# Side-chain substitutions in a minibinder against a bacterial nucleoside diphosphate kinase regulator

The target is a bacterial nucleoside diphosphate kinase regulator. The site considered here is mostly helical, with nonpolar side chains bordered by charged ones. All structures and binding effects described below come from calculation, and none has been measured.

Target sequence: MKKDIDAKKIYITEDDMNRLEEVLAIAARNAKRDFKHLEGLTKELMKAEIVDSTEIPSNVITMNSRVLLNDLEQNVTKEYVVAYPGDANIEQNRVSVLSPLGTAMIGCRVGHILKVKTPTGERRLKVQKILYQPEKAGDYHL

Starting minibinder, 90 residues: MEEELSEEEIEELVEEFSEILQKRSEPMSVIRAIAERLAEYGLSDEEIVSKGLEIIKKMYAGDPAFMKLESFVREALKSFAEEARRRRRR

Structure prediction before any mutation:
Amino acid sequence: MKKDIDAKKIYITEDDMNRLEEVLAIAARNAKRDFKHLEGLTKELMKAEIVDSTEIPSNVITMNSRVLLNDLEQNVTKEYVVAYPGDANIEQNRVSVLSPLGTAMIGCRVGHILKVKTPTGERRLKVQKILYQPEKAGDYHL
Amino acid sequence: MEEELSEEEIEELVEEFSEILQKRSEPMSVIRAIAERLAEYGLSDEEIVSKGLEIIKKMYAGDPAFMKLESFVREALKSFAEEARRRRRR
């Protein structure tokens, strides 16, 4: 059985994929100078396995999931929500799916180590726990 | 100036850009390169979008994730075609 250790195989619900495609299409229509911020999410979505919202494993980060991440460099654990761009709010740790962190989080499973580039270097964040997944809670309309 | 691509030229472009993508090129950079190449053939913006989408569909044949992203790819091609046209006016 192949172990997925070299490529992050991500799982995206069909509903999330449809809305994320709309986000990308709108951003592409409005982008004048910088398509670079869309490259990361586009690359991840093109590799995604699409799963029905009722069948998505509960250990997968979906849109609007609340997730506990452990920063392996600082030994600090923080709670984040993966949000659509219009709902992002840094003060509430609601990170845009278009941000480097949000793009690294979406579709990943508990136990994965996310690698996020920052101006000061690469951060490694372990997905420690999903505190809220809309699909597991039956919240399919978020 | 030639405004029409033969089927053979399209297949050559599919092969060329499929190899570039397989070498882990970024998808947006590949889409941009396709639009720029089609602009060099003298195609209109509308033709760049339609022919560009045809080429990309062949590159991703059978990939269900791409089919979900088609509308986004079309918008990207529109943007890149306009960008390429503006460069040619210089």

The binder meets the target mainly through the start of helix 2, which lies against target Phe35, Glu39, Thr42, Lys43 and Met46, and through helix 4, which crosses the site from target Glu14 to Phe35. Each mutant is made from, and compared with, the baseline, meaning the best design up to that point.

## Helix 4 and the start of helix 2

The first mutant, Ala65Tyr, enlarges a residue early in helix 4 that rests on target Met46. It is predicted to bind worse, and alanine stays. The tyrosine leaves Met46 for target Ile50, whose backbone it hydrogen-bonds, while binder Met28 loses its backbone hydrogen bond to target Glu39. Accommodating the ring may shift the binder as a whole.

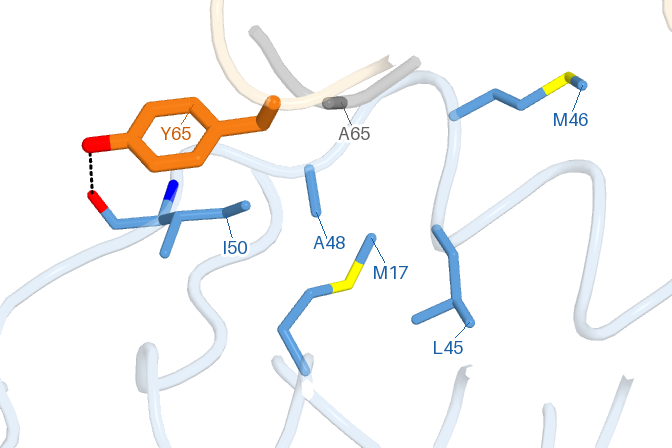
Ala65Tyr, with the old side chain in gray, the new one in orange, and target Met17, Leu45, Met46, Ala48 and Ile50 in blue. Throughout, dashed lines are the polar contacts of just the one model drawn; the description keeps to bonds found in a majority of the models.

Pro27Ala/Phe72Tyr alters both helices. Binder Pro27 lies against target Thr42, Lys43 and Met46, and binder Phe72 sits among target Glu21, Leu24, Ala25, Ala28 and Thr42. The pair is strongly disfavored by the calculation and is dropped. No reliable placement of the binder emerges, so there are no contacts to interpret, and neither substitution can be blamed alone.

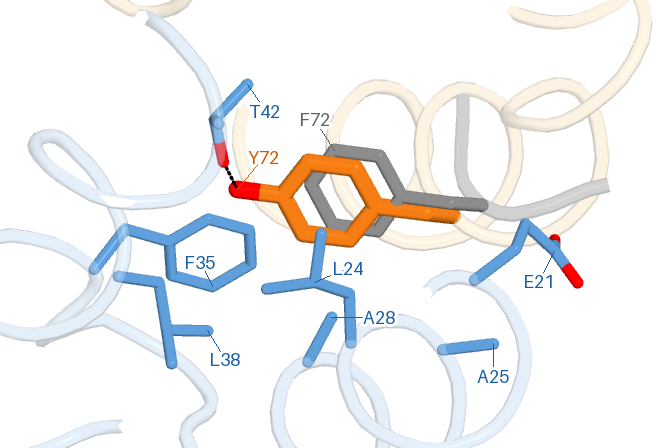
Phe72Tyr among target Glu21, Leu24, Ala25, Ala28 and Thr42.

Met28Val shortens a helix 2 residue that touches target Phe35 and Glu39. This mutant is expected to be a much stronger binder and becomes the baseline. Valine keeps those contacts and the backbone hydrogen bond and also reaches target Thr42, while binder Ser29 gains hydrogen bonds to target Glu39. A compact, branched side chain probably lets the start of the helix settle closer to the glutamate.

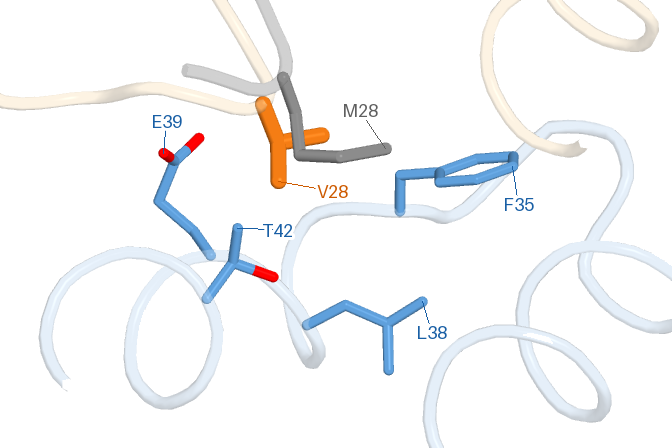
Met28Val beside target Phe35, Leu38, Glu39 and Thr42.

## The flanking loops

In Glu26Trp/Asp63Glu, the first position lies against target Glu39 and the second only grazes target Met46. The mutant comes out far behind in the prediction and is discarded. The complex cannot be modelled with confidence. A bulky indole just before helix 2 seems more disruptive than a longer acid at position 63, but the two effects are not separated.

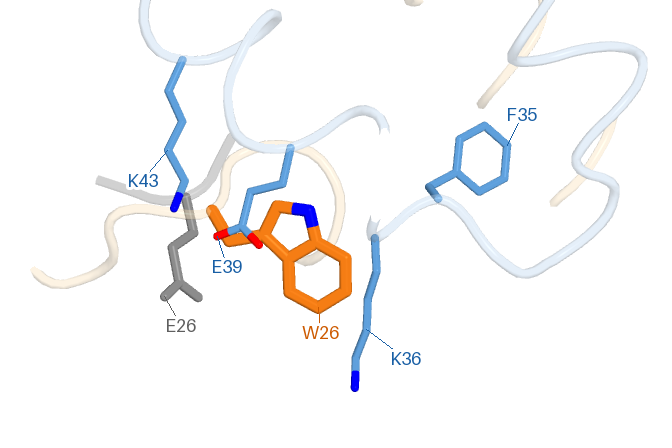
Glu26Trp with target Phe35, Lys36, Glu39 and Lys43.

Asp63Tyr puts a ring at the loop position that skims target Met46. Predicted binding is about the same, so aspartate remains. The tyrosine only brushes target Met46 and Lys47, and binder Phe66 takes over from Ala65 against that methionine. Position 63 appears too peripheral to matter much.

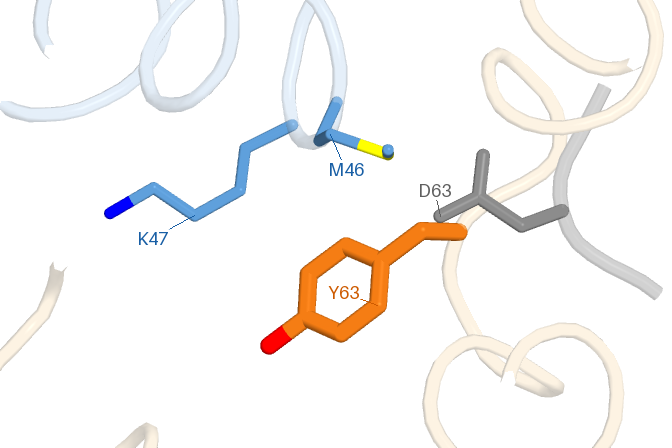
Asp63Tyr near target Met46 and Lys47.

## The contact face of helix 4

Ser71Arg/Phe72Tyr changes a serine hydrogen-bonded to target Glu21, along with the neighboring ring that lies on target Leu24, Ala25, Ala28 and Thr42. The calculation favors this mutant, and both substitutions enter the baseline. Arg71 forms a salt bridge with target Glu21, while Tyr72 keeps the ring's contacts and adds a hydrogen bond to target Thr42. Either interaction could account for the gain. The tolerance of tyrosine here casts suspicion on Pro27Ala in the earlier pair, although the backgrounds differ.

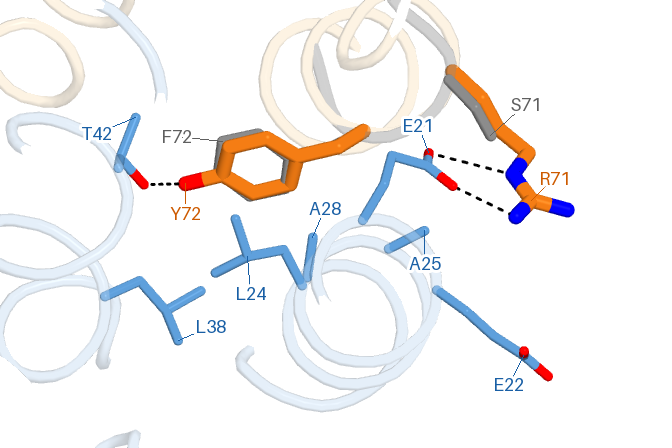
Ser71Arg/Phe72Tyr with target Glu21, Leu24, Ala25, Ala28 and Thr42.

Leu69Phe enlarges a side chain nestled against target Glu21, Leu45 and Met46. Binding is predicted to be much worse, and leucine is retained. The ring extends to target Met17 and Leu24, but binder Pro27 and Val28 lose target Thr42, and Val28 loses its backbone hydrogen bond to target Glu39. Extra bulk beneath helix 4 may lever helix 2 out of position.

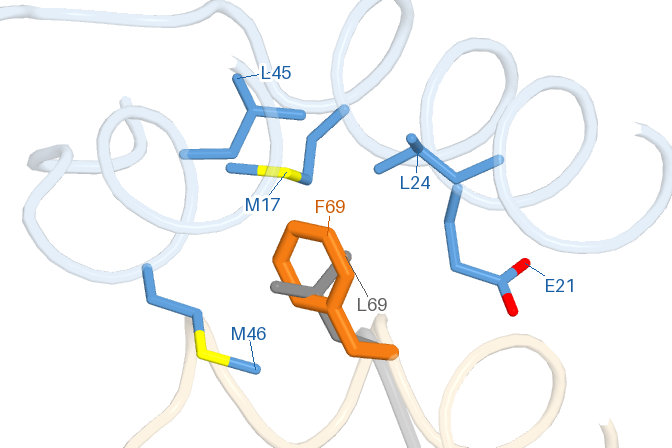
Leu69Phe among target Met17, Glu21, Leu24, Leu45 and Met46.

Glu75Tyr replaces an acid lying against target Arg29. The result is expected to be a far weaker binder and is set aside. Tyrosine spreads over target Ala25, Ala28 and Arg29, yet binder Val28 and Ser29 lose their backbone hydrogen bonds to target Glu39. Again, broader local packing seems to come at the expense of helix 2.

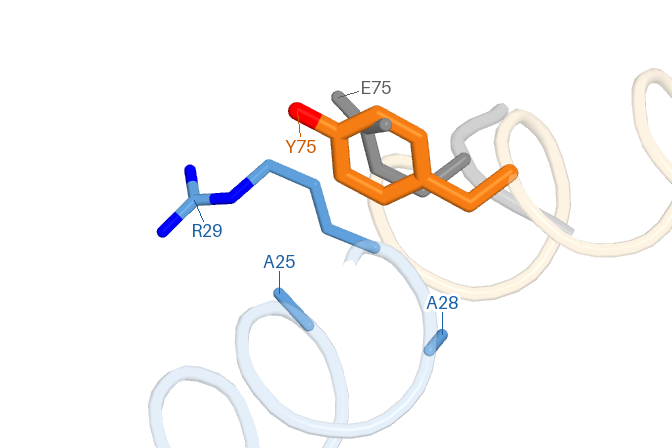
Glu75Tyr beside target Ala25, Ala28 and Arg29.

Ala76Gln lengthens a small residue in contact with target Phe35. It is heavily disfavored by the calculation, leaving the baseline unchanged. The glutamine touches target Ala28 instead of Phe35, and binder Phe66 parts from target Met46. A polar amide is probably a poor match for this nonpolar patch, where it would shed water without finding a hydrogen-bond partner.

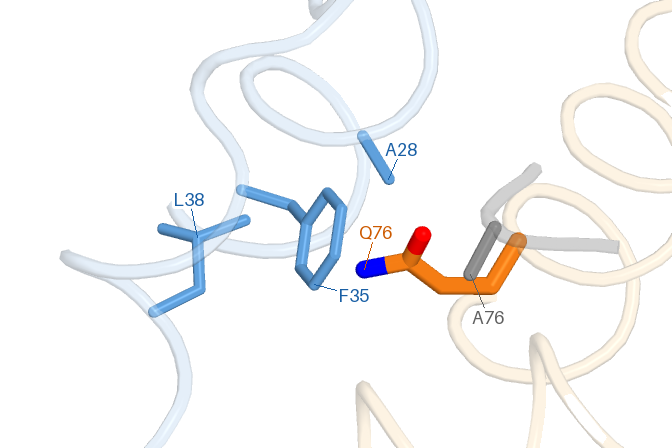
Ala76Gln with target Ala28, Phe35 and Leu38.

Lys68Ile exchanges a lysine that forms a salt bridge with target Glu14, hydrogen-bonds to Asn18 and lies along Met17 and Ile50. This mutant falls far behind in the prediction and is not kept. Isoleucine touches target Met17 and Asn18 but makes neither polar interaction. The position appears to need the reach and positive charge of lysine.

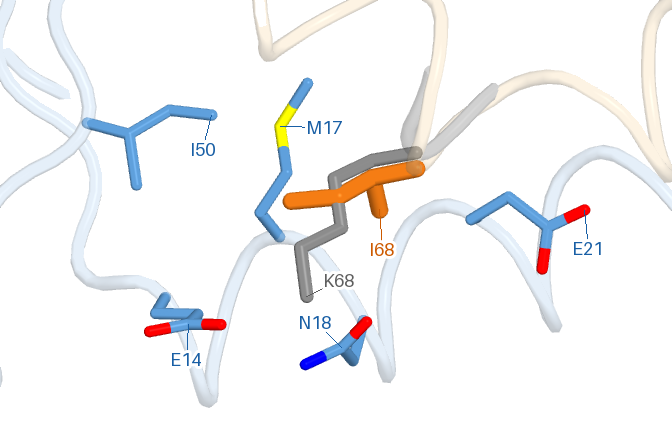
Lys68Ile among target Glu14, Met17, Asn18, Glu21 and Ile50.

Phe80Val trims a ring that rests on target Phe35. The calculation shows no real preference, and phenylalanine stays. Valine still reaches target Phe35, and binder Ser79 gains a hydrogen bond to the backbone of target Ala28. A smaller nonpolar group seems sufficient here.

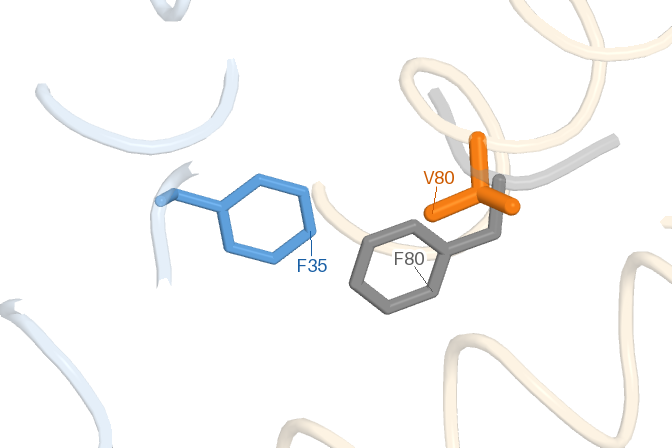
Phe80Val beside target Phe35.

## Around target Glu39 and Phe35

Ser25Gly/Ser29Gly removes the side chains of a loop residue that grazes target Lys43 and a helix 2 residue with a backbone hydrogen bond to target Glu39. The mutant comes out level in the prediction and is not adopted. Gly25 still grazes the lysine, and Gly29 preserves the hydrogen bond, as suits an interaction that needs only the main chain.

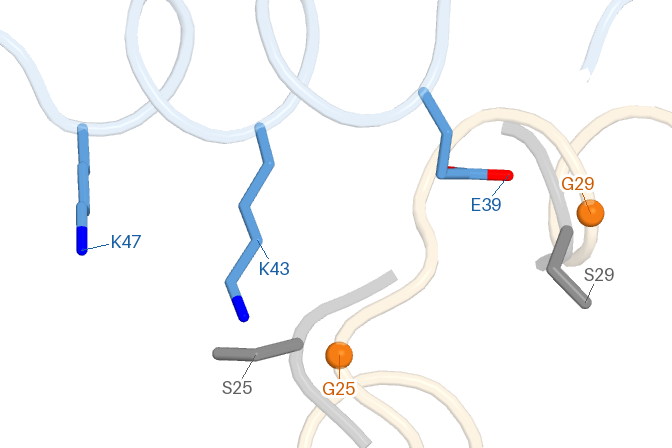
Ser25Gly/Ser29Gly with target Glu39, Lys43 and Lys47.

Val28Ala shrinks the residue that contacts target Phe35, Glu39 and Thr42. It is predicted to bind far worse, so valine remains. Alanine touches only target Glu39, and the backbone hydrogen bonds from binder positions 28 and 29 disappear. Together with the methionine result, this suggests a narrow preference in size and shape, with valine filling a space that alanine leaves empty and methionine fits less neatly.

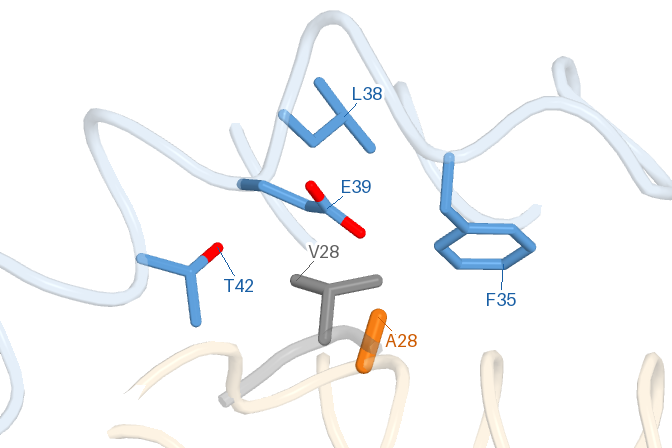
Val28Ala beside target Phe35, Leu38, Glu39 and Thr42.

Ala76Leu returns to the helix 4 alanine facing target Phe35. This mutant comes out ahead in the prediction and becomes the baseline. Leucine spans target Ala28 and Phe35, and binder Leu69 regains target Met17, although binder Val28 gives up its contact with target Phe35. Since the similarly sized glutamine fares so poorly, the benefit probably comes from added nonpolar surface more than from length.

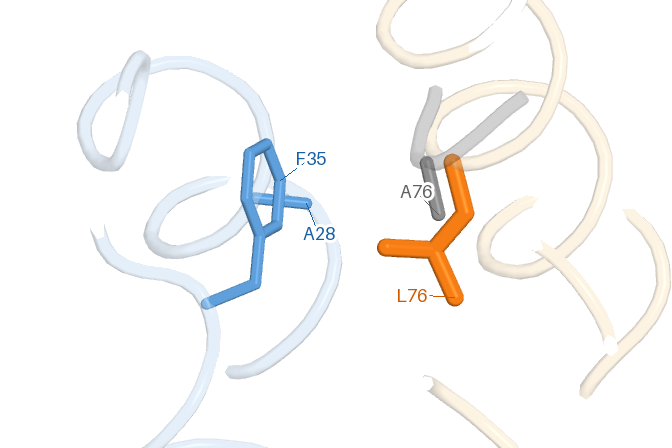
Ala76Leu with target Ala28 and Phe35.

## The rim of the interface and beyond

Asp63Tyr/Pro64Arg alters the entry to helix 4, where the aspartate lightly touches target Met46 and the proline target Ile50. The pair is neither favored nor disfavored by the calculation, and the baseline stands. Tyr63 lies against target Lys47, whereas Arg64 finds no lasting partner. This junction again appears to contribute little.

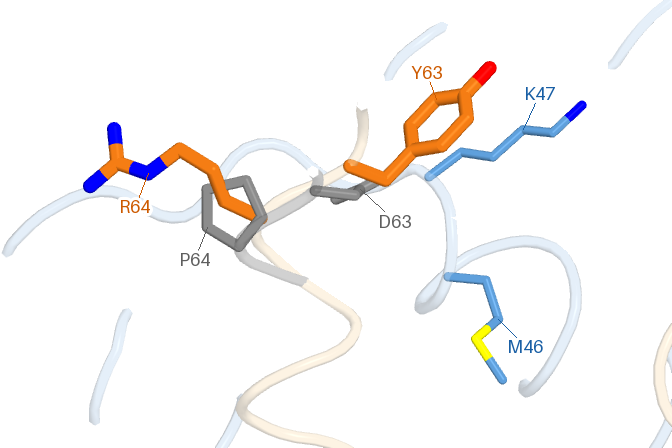
Asp63Tyr/Pro64Arg near target Met46 and Lys47.

Leu53Ile changes a helix 3 residue with no persistent target contact. Expected binding is essentially unchanged, and leucine is kept. Isoleucine also stays clear of the target, and the fold presumably accepts either isomer.

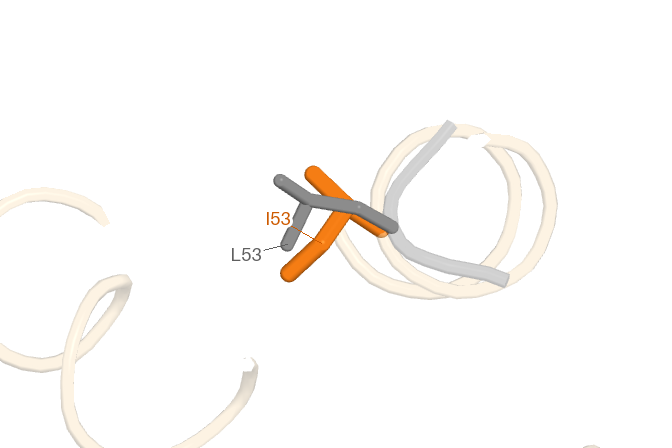
Leu53Ile, with no target residue near enough to be drawn.

Arg24Ser/Ser25Gly combines a helix 1 position lacking any stable target contact with the loop serine that skims target Lys43. It is predicted to bind about as well as the baseline and is not carried forward. Neither new residue gains a contact, which probably explains the indifference.

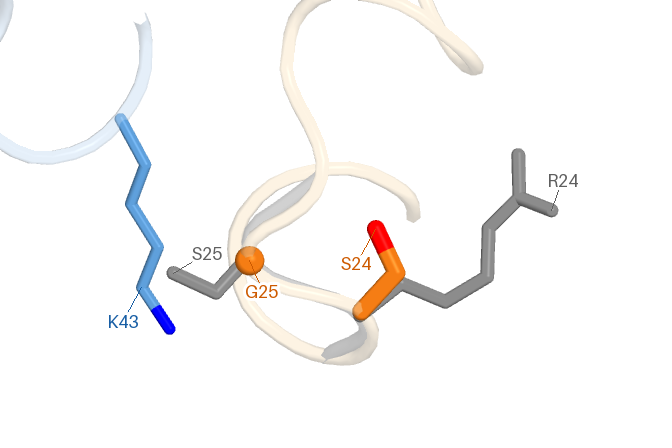
Arg24Ser/Ser25Gly near target Lys43.

Glu82Val removes a charge from a helix 4 position that does not steadily engage the target. The prediction hardly moves, and glutamate stays. Valine makes no lasting contact either, so its nonpolar surface apparently goes unused.

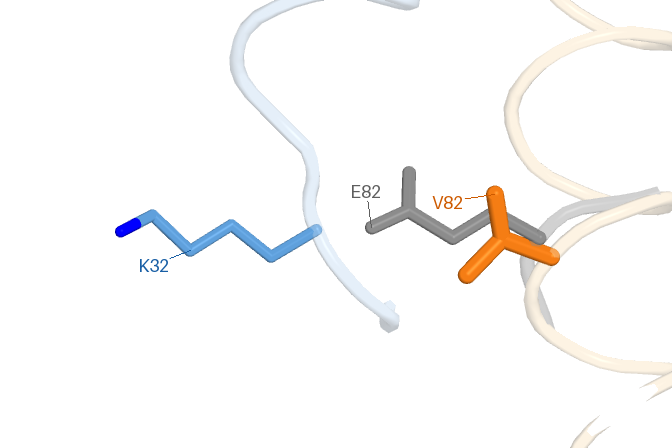
Glu82Val near target Lys32.

Glu75Gln neutralizes the acid lying against target Arg29. The mutant is expected to be a comparable binder, and the baseline is retained. Glutamine touches target Ala28 and Arg29, while binder Lys68 loses its hydrogen bond to target Asn18 at no evident cost. Charge at position 75 thus seems dispensable, which points to the ring as the likelier problem in Glu75Tyr.

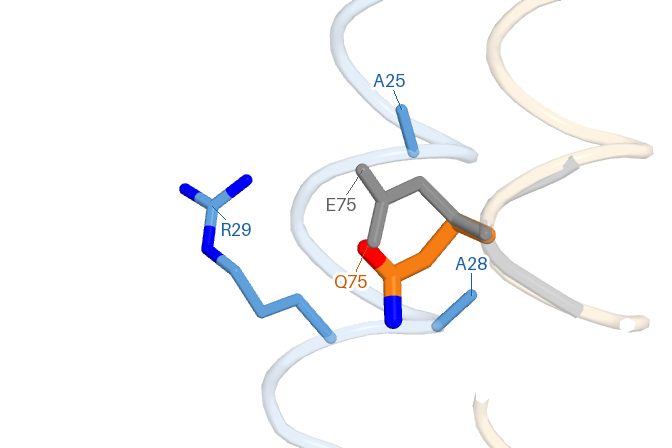
Glu75Gln beside target Ala25, Ala28 and Arg29.

## The interface as a whole

The best design is Met28Val/Ser71Arg/Phe72Tyr/Ala76Leu. It is predicted to bind far better than the starting minibinder, and its interface is modelled with confidence.

Final sequence: MEEELSEEEIEELVEEFSEILQKRSEPVSVIRAIAERLAEYGLSDEEIVSKGLEIIKKMYAGDPAFMKLERYVRELLKSFAEEARRRRRR

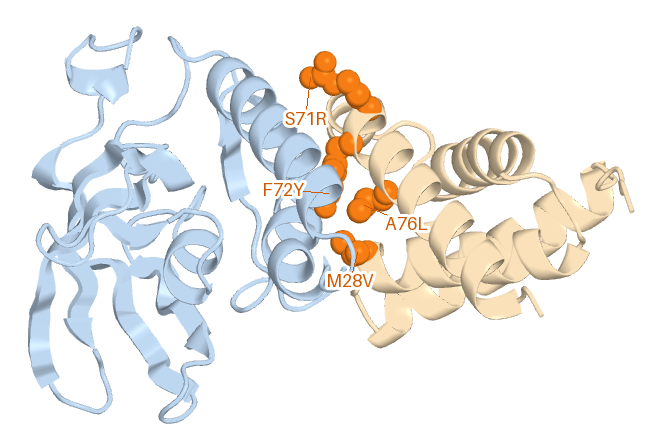
The whole final complex, with the target in pale blue, the binder in pale orange and the side chains that differ from the start as orange spheres.

The predictions favor a binder that seats the start of helix 2 against target Glu39 and Thr42 while laying helix 4 across the nonpolar surface. On helix 2, they favor a compact, branched valine at position 28, backbone hydrogen bonds from positions 28 and 29, and probably proline at 27.

On helix 4, they favor leucine at 69, against target Met17, Leu45 and Met46, and leucine at 76, between target Ala28 and Phe35. Lysine at 68 suits target Glu14. Arginine at 71 and tyrosine at 72, which reach target Glu21 and Thr42 respectively, are supported only as a pair.

The calculation disfavors aromatic rings at binder positions 65, 69 and 75, where new local contacts come with lost hydrogen bonding at helix 2. It also disfavors alanine at 28, isoleucine at 68, glutamine at 76 and possibly tryptophan at 26. The substitutions tried at 24, 25, 29, 53, 64, 80 and 82, like tyrosine at 63 and glutamine at 75, leave predicted binding about where it is. On this target, added bulk appears to help only where it matches the local chemistry and leaves helix 2 in place.